# A nanobody interface on N-(5'-phosphoribosyl)anthranilate isomerase

The site studied on N-(5'-phosphoribosyl)anthranilate isomerase posed a problem of mixed chemistry. Its loops, strand and short helical stretch set acidic and basic side chains among aromatic rings and exposed backbone, so a nanobody had to cover nonpolar surface while replacing the hydrogen bonds that polar groups made with water.

Target sequence: MRIRVKICGITRLEDAMAAVQHGADAIGFILWPQSERYISPEEAGRIVKCLPPFVRAVGVYVNPDKSWVEETSATAGLDLLQFHGDESADFCSRFHLPYIKAVRVRDGLDLLQYAQHYAGARGLLLDAYTAGIPGGTGHVFDWKLIPAELPLPWILSGGLHPGNITDAIGQTHLSAIDVSSGVEVAKGIKDVNKISAFMQRVRSCEDVRSS

Starting nanobody: QVQLQESGGGLVAAGGSLRLSCAASGNISSIRTTGWYRQAPGKERELVASITRPGITEYADSVKGRFTISRDNAKNTVYLAMASLKPEDTAVYYCAADTRPRKGGEPLEEKDVAYWGQGTQVTVSS

Structure prediction before any mutation:
Amino acid sequence: MRIRVKICGITRLEDAMAAVQHGADAIGFILWPQSERYISPEEAGRIVKCLPPFVRAVGVYVNPDKSWVEETSATAGLDLLQFHGDESADFCSRFHLPYIKAVRVRDGLDLLQYAQHYAGARGLLLDAYTAGIPGGTGHVFDWKLIPAELPLPWILSGGLHPGNITDAIGQTHLSAIDVSSGVEVAKGIKDVNKISAFMQRVRSCEDVRSS
Amino acid sequence: QVQLQESGGGLVAAGGSLRLSCAASGNISSIRTTGWYRQAPGKERELVASITRPGITEYADSVKGRFTISRDNAKNTVYLAMASLKPEDTAVYYCAADTRPRKGGEPLEEKDVAYWGQGTQVTVSS
Repeated sequence: MRIRVKICGITRLEDAMAAVQHGADAIGFILWPQSERYISPEEAGRIVKCLPPFVRAVGVYVNPDKSWVEETSATAGLDLLQFHGDESADFCSRFHLPYIKAVRVRDGLDLLQYAQHYAGARGLLLDAYTAGIPGGTGHVFDWKLIPAELPLPWILSGGLHPGNITDAIGQTHLSAIDVSSGVEVAKGIKDVNKISAFMQRVRSCEDVRSS
Repeated sequence: QVQLQESGGGLVAAGGSLRLSCAASGNISSIRTTGWYRQAPGKERELVASITRPGITEYADSVKGRFTISRDNAKNTVYLAMASLKPEDTAVYYCAADTRPRKGGEPLEEKDVAYWGQGTQVTVSS
């Protein structure tokens, strides 16, 4: 069983190419201007034109205007949209591209309701939440909070890095992973050695699962 | 400006039901999450239930299965249907609205509430 991996927060061509060379299935571009990992749609488009076939270009948004999504997805040449805000299911479905809905998982959140509400999504991206800290925290959430049978495909995200990915794969039945800061040297700048280590750990876990 | 007006409180016997209403007026398009808080005498105010603009609901553990939050967009009104009421549910119930754009899955936090209703008393007799 192949585990699919997205390397998110790409801002440079060399980082995108390093991710792809090491087996990433998708590249994520943060199209939310407030992010320290923001990339303009024009620069994202220049990177997308260099990607080999079958690598997905994913645009990441937080509570965007409709026109922003339309303009930036076309300019960048995106294959998939990822919504991290409180966008309605109706909003997310109004574009000519499939979408993933992100949710910050915590005790008290009903993931089954979320999956039903966003049934049109290609999947849920399960991200970490820490009270009182905005944005990504670098910490994992309690993976026991993931229901045994979630009616949508899901992507594990939040706080993943080479040091904990083996545990994550061993404790869950994930088939898709999202990683950003865990393979960086600085915000928005990837570390090719961390990417290599991360991907090697993922592929090693696939071999154990299949044997 | 948003104004929130609660109604529907009262006295009810244990095991009974009530439905609270929170009618919103003013700049209602700015509301991102509506919630119900309650405060019993001598206790801190606690979130009971919330409903987001997309319609995602959340409940305190103490009320799950007994309370249902819902919204009627035509009337700009959020409801709290309370069933199987217990003396422990006795409190003043407050409607609350948050106008801050949110990331998916973030909870309603009391510190982020922009507008409060005046409160409505619910008393559950033993």

Residues were numbered sequentially along each chain, not by an antibody scheme. Structures and outcomes alike came from computer prediction, with nothing measured in the laboratory. Each mutant was built from and compared with the reference, the best design up to that point.

## The CDR3 loop and neighbouring CDR2

Threonine in place of the binder's Pro101, in CDR3, was predicted to diminish binding sharply. The proline had only grazed the target's Asn63, and the mutant could not be placed reliably on the target. So slight a contact did not explain the loss, although the loop's shape may have been affected.

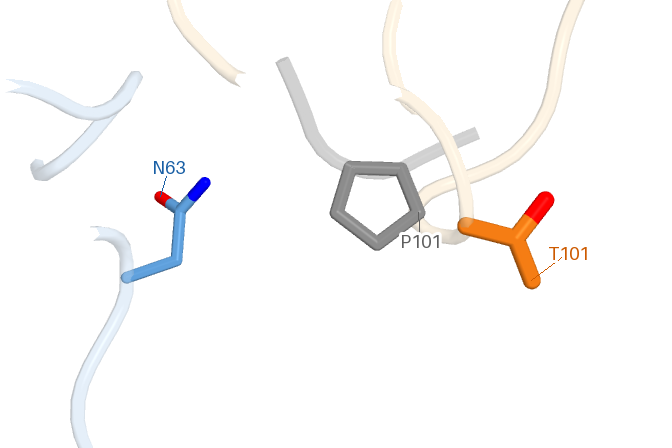
Threonine in place of Pro101 near the target's Asn63, overlaid on the reference pose, with the old side chain gray, the new one orange and target residues blue. Dashes in these pictures mark polar contacts in a single prediction; some don't hold up in repeat predictions, and the text doesn't count them.

The next mutant had phenylalanine in place of Ile56, glutamine in place of Thr57, methionine in place of Gly104 and phenylalanine in place of Glu106. Predicted binding fell steeply, and no dependable complex emerged. In the reference, Ile56 and Thr57 met the target's helix around Gln113, Gly104 made backbone hydrogen bonds with the target's His84, Gly85 and Arg104, and Glu106 formed a salt bridge with that arginine. Crowding at the glycine and loss of the charge were both plausible causes.

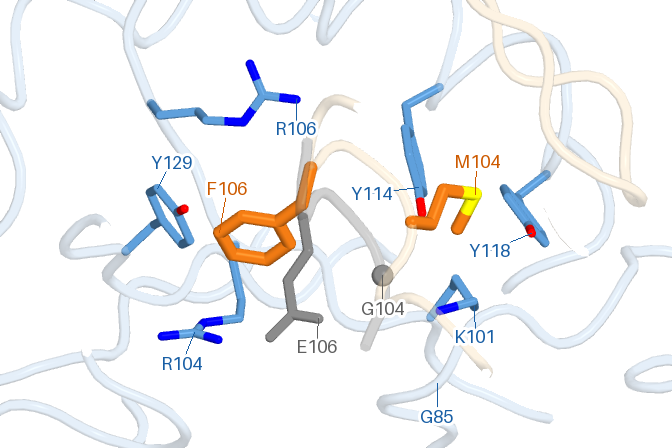
Methionine in place of Gly104 and phenylalanine in place of Glu106, overlaid on the reference pose near the target's Gly85, Arg104 and Tyr129.

Phenylalanine in place of Lys103 was predicted to boost binding, and this mutant became the reference. The lysine had lain against the target's Trp32, Val62 and Arg104. The ring kept those partners and added His84 and Gly135, although the binder's Gly105 lost a backbone hydrogen bond to the target's Tyr114. An aromatic group probably suited this partly nonpolar recess better than a positive charge beside an arginine.

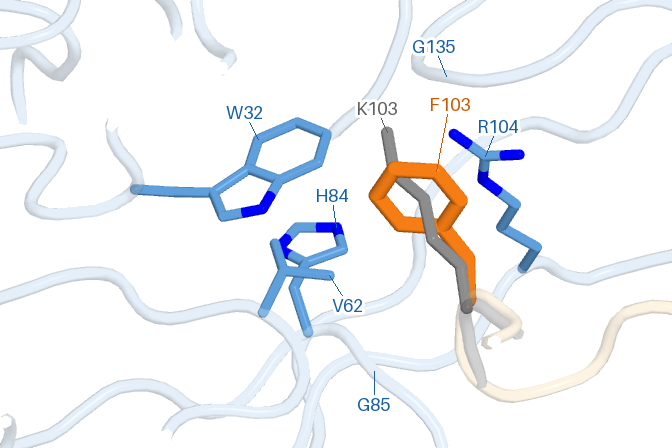
Phenylalanine in place of Lys103, among the target's Trp32, Val62, His84, Arg104 and Gly135.

Serine in place of Arg53, leucine in place of Ile56, lysine in place of Arg102 and aspartate in place of Glu106 together boosted predicted binding, and all were carried forward. Neither residue at position 53 held a steady contact. Leu56 reached the target's Gln113 as well as Tyr114 and His117, where the isoleucine in the current reference met only the latter pair. Lys102 preserved backbone hydrogen bonds to the target's Asn63 and Asp86, and Asp106 preserved the salt bridge to its Arg104. The binder's Pro54 lost contact with Asp86. No single change could be credited.

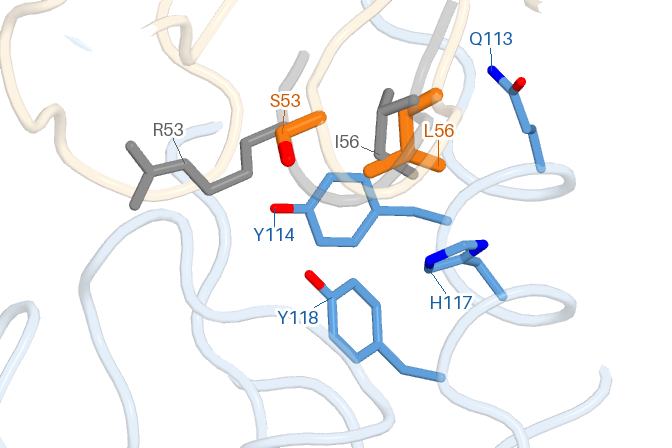
Leucine in place of Ile56 and serine in place of Arg53, with the target's Gln113, Tyr114, His117 and Tyr118.

## The flanks of the interface

A boost in binding was predicted for asparagine in place of Thr52 combined with leucine in place of Glu109, and both entered the reference. Thr52, in CDR2, had lacked a stable partner, whereas the asparagine hydrogen-bonded to the target's Tyr114. The binder's Pro54 also regained contact with the target's Asp86. In CDR3, the leucine gave up the glutamate's hydrogen bond to the target's Tyr129 and only brushed the ring. The new bond at position 52 was a possible source of the gain, but the changes were not separated.

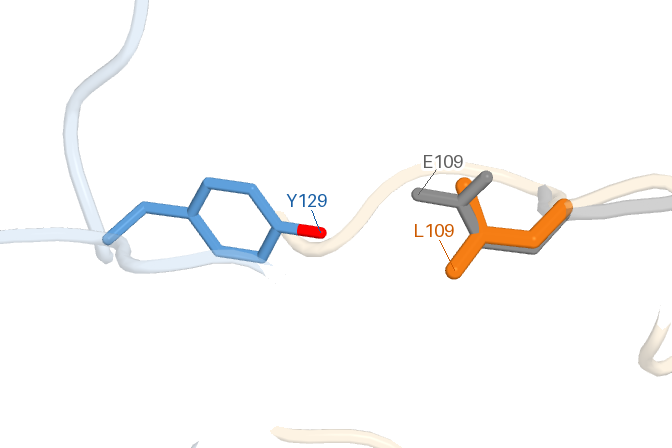
Leucine in place of Glu109, beside the target's Tyr129.

Tryptophan in place of Thr57 left predicted binding essentially unchanged and was not retained. The backbone hydrogen bond to the target's Gln113 survived, while the threonine's other hydrogen bond gave way to packing against the same glutamine. This position evidently had room for a large ring but gained little from it.

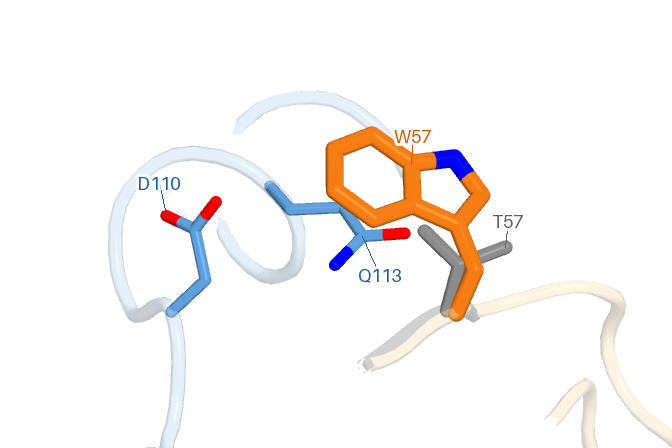
Tryptophan in place of Thr57, with the target's Asp110 and Gln113.

Another mutant combined threonine in place of Arg32, tyrosine in place of Asn52, tyrosine in place of Pro54 and glutamate in place of Pro107. It was predicted to diminish binding severely, and its orientation on the target was uncertain. The changes removed Arg32's salt bridge from CDR1 to the target's Asp86 and Asn52's bond to its Tyr114. They also replaced prolines that had rested on the target's Asp86 and Ser88 (Pro54) and its Arg106 and Tyr129 (Pro107). Any of these could have contributed.

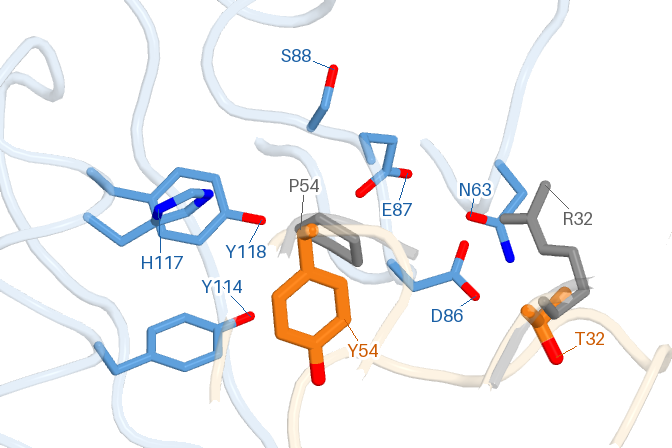
Tyrosine in place of Pro54 and threonine in place of Arg32, near the target's Asp86, Ser88 and His117.

## The tip of CDR3

With isoleucine in place of Leu56 and proline in place of Phe103, predicted binding diminished greatly. The isoleucine touched the same helical residues as the leucine. The proline, however, met only the target's Arg104, abandoning Trp32, Val62, His84 and Pro134. Small contacts appeared elsewhere, but the binder's Asn52 lost its hydrogen bond. Since isoleucine had served in earlier references, the emptied recess was the likelier cause.

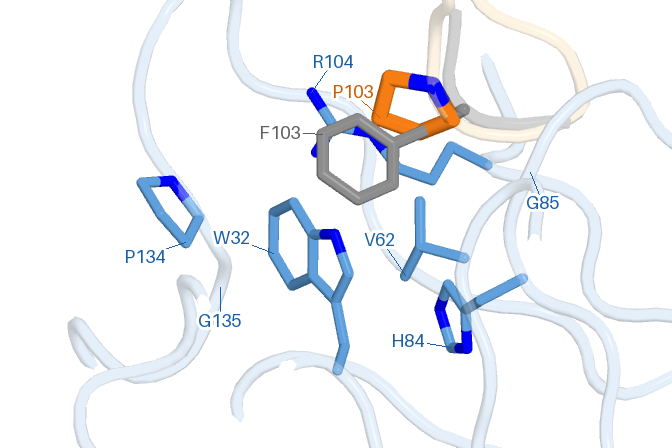
Proline in place of Phe103, with the target's Trp32, Val62, His84, Arg104 and Pro134.

Arginine in place of Lys102, paired with leucine in place of Gly105, was also predicted to diminish binding greatly. Leu105 kept the backbone bond to the target's Arg106 and added packing against its Asp86, Tyr114 and Tyr118. Yet position 102 lost its backbone hydrogen bonds, the binder's Arg32 lost its salt bridge, and Phe103 parted from the target's His84. Arginine had made backbone bonds at 102 in the starting design, which suggested that the leucine's bulk had displaced the loop.

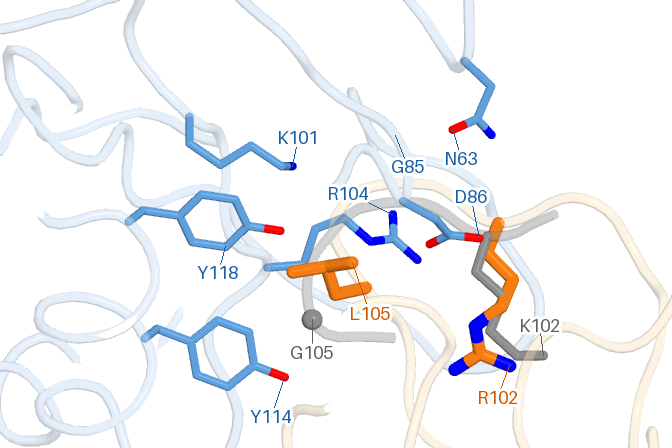
Leucine in place of Gly105 and arginine in place of Lys102, near the target's Asn63, Asp86, Tyr114 and Tyr118.

Histidine in place of Gly104 with arginine in place of Gly105 caused a large drop in predicted binding. The modelling gave no credible arrangement of the pair of proteins. Both glycines had hydrogen-bonded to the target through their backbone, a close approach that probably left little room for side chains. The arginine also brought positive charge toward the target's Arg104 and Arg106.

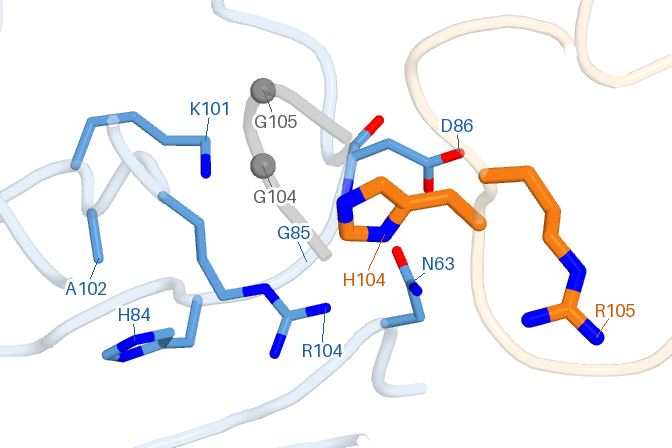
Histidine in place of Gly104 and arginine in place of Gly105, overlaid on the reference pose near the target's His84, Gly85 and Arg104.

Asparagine in place of Pro101 made no appreciable difference to predicted binding, and the proline stayed. It had skimmed the target's Asn63 and Asp86, while the asparagine skimmed only Asn63. Proline was therefore not essential in this reference. The contacts did not reveal why threonine had fared so differently in the starting design.

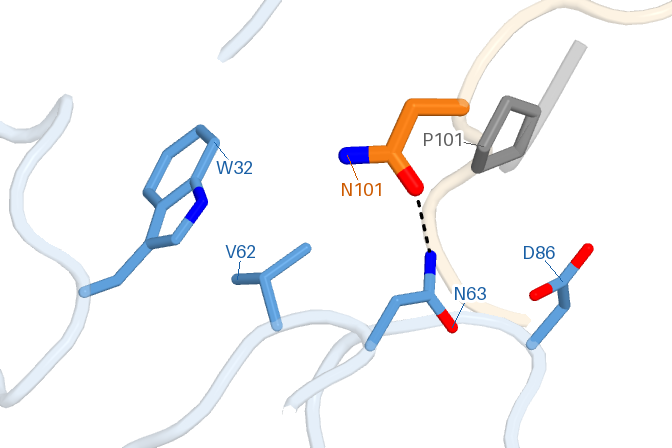
Asparagine in place of Pro101, with the target's Trp32, Val62, Asn63 and Asp86.

## CDR2 and its partnership with CDR3

Leucine in place of Asn52 was predicted to diminish binding. Similar in size but unable to hydrogen-bond through its side chain, it lost the link to the target's Tyr114 and made only glancing contact with the target's Arg106 and Leu109. The binder's Pro54 also came away from the target's Asp86 and Ser88. This single change supported the inference that the asparagine's amide helped to seat CDR2.

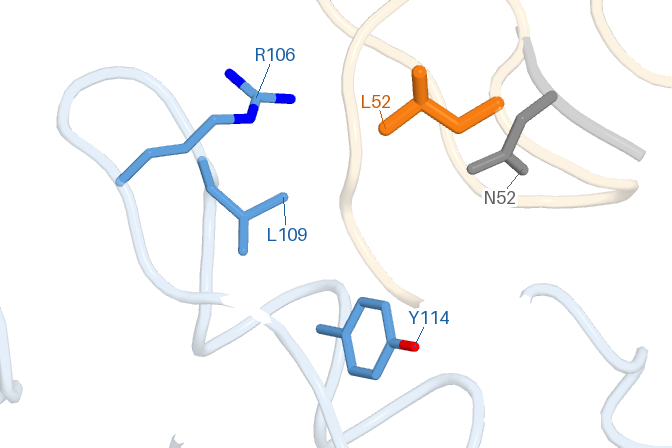
Leucine in place of Asn52, with the target's Arg106, Leu109 and Tyr114.

Predicted binding diminished heavily for a mutant with glycine in place of Leu56, asparagine in place of Thr57, methionine in place of Phe103 and serine in place of Gly104. No trustworthy structure of the complex resulted. The changes removed the side chain covering the target's helix, altered its neighbour, replaced the ring beside the target's Trp32 and enlarged a closely held glycine. Their individual effects could not be distinguished.

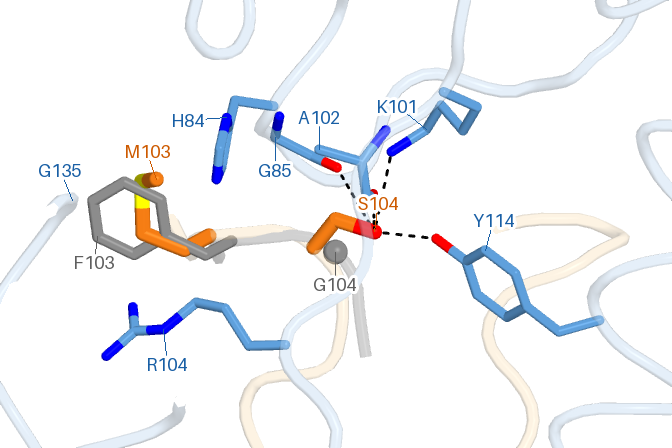
Serine in place of Gly104 and methionine in place of Phe103, near the target's His84, Gly85, Arg104 and Gly135.

Leucine in place of Pro54 and aspartate in place of Glu58 were together predicted to diminish binding. The aspartate maintained the salt bridge to the target's Arg106. The leucine still touched the target's Ser88 but lost the proline's packing on Asp86 and its backbone bond to His117. The binder's Asn52 lost its bond too, and its Asp61 came close to the target's like-charged Asp107. A shift of CDR2, possibly from either change, would have fitted this pattern.

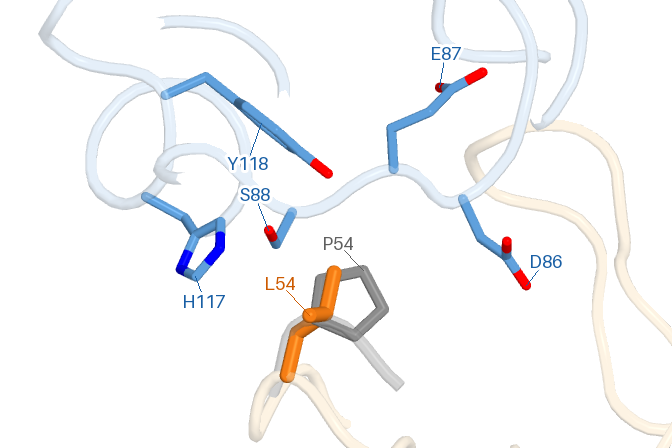
Leucine in place of Pro54, with the target's Asp86, Ser88 and His117.

Asparagine in place of Leu56, glutamate in place of Phe103, tyrosine in place of Gly105 and aspartate in place of Pro107 diminished predicted binding drastically. The mutant's position on the target remained unresolved. Polar or charged groups had replaced nonpolar residues that covered the target's helix, the Trp32 recess and Tyr129, while a ring had replaced a glycine. Both poorer packing and crowding were plausible.

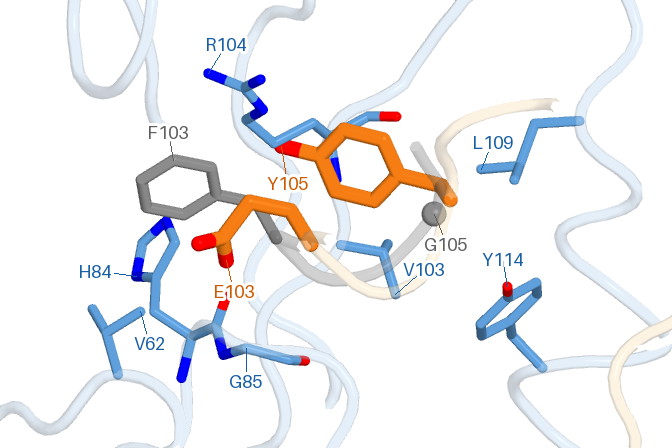
Glutamate in place of Phe103 and tyrosine in place of Gly105, overlaid on the reference pose near the target's Val62, His84, Arg104 and Tyr114.

## The interface as a whole

The best design carried Asn52, Ser53, Leu56, Lys102, Phe103, Asp106 and Leu109. It had a confidently modelled interface and was predicted to bind far better than the starting nanobody.

Final nanobody: QVQLQESGGGLVAAGGSLRLSCAASGNISSIRTTGWYRQAPGKERELVASINSPGLTEYADSVKGRFTISRDNAKNTVYLAMASLKPEDTAVYYCAADTRPKFGGDPLLEKDVAYWGQGTQVTVSS

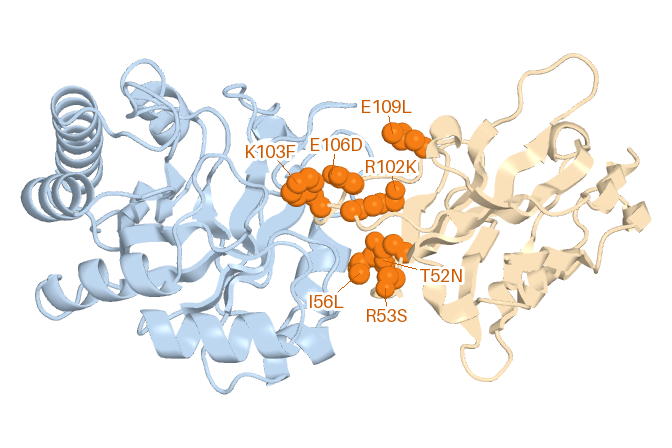
The whole final complex, with the target pale blue, the binder pale orange and side chains that differ from the start as orange spheres.

The predictions favored a CDR3 that lay close enough for binder positions 102, 104 and 105 to hydrogen-bond through their backbone, with lysine or arginine at 102 and glycine at the other two. They favored phenylalanine at 103, against the target's Trp32, Val62 and His84. In CDR2, they favored asparagine at 52 for the target's Tyr114 and a branched nonpolar residue at 56 for its helix. The best designs also kept prolines at 54 and 107 and complementary charges: arginine at 32 for the target's Asp86, and acids at 58 and 106 for its Arg106 and Arg104, respectively. Position 57 tolerated bulk, whereas 101 accepted asparagine in one background but not threonine in another.

The changes to avoid were leucine at 52 and, on evidence from combined changes only, side chains at 104 or 105 and loss of the ring at 103. Overall, the predictions favored filling the recess at Trp32 without disturbing the backbone hydrogen bonds beside it.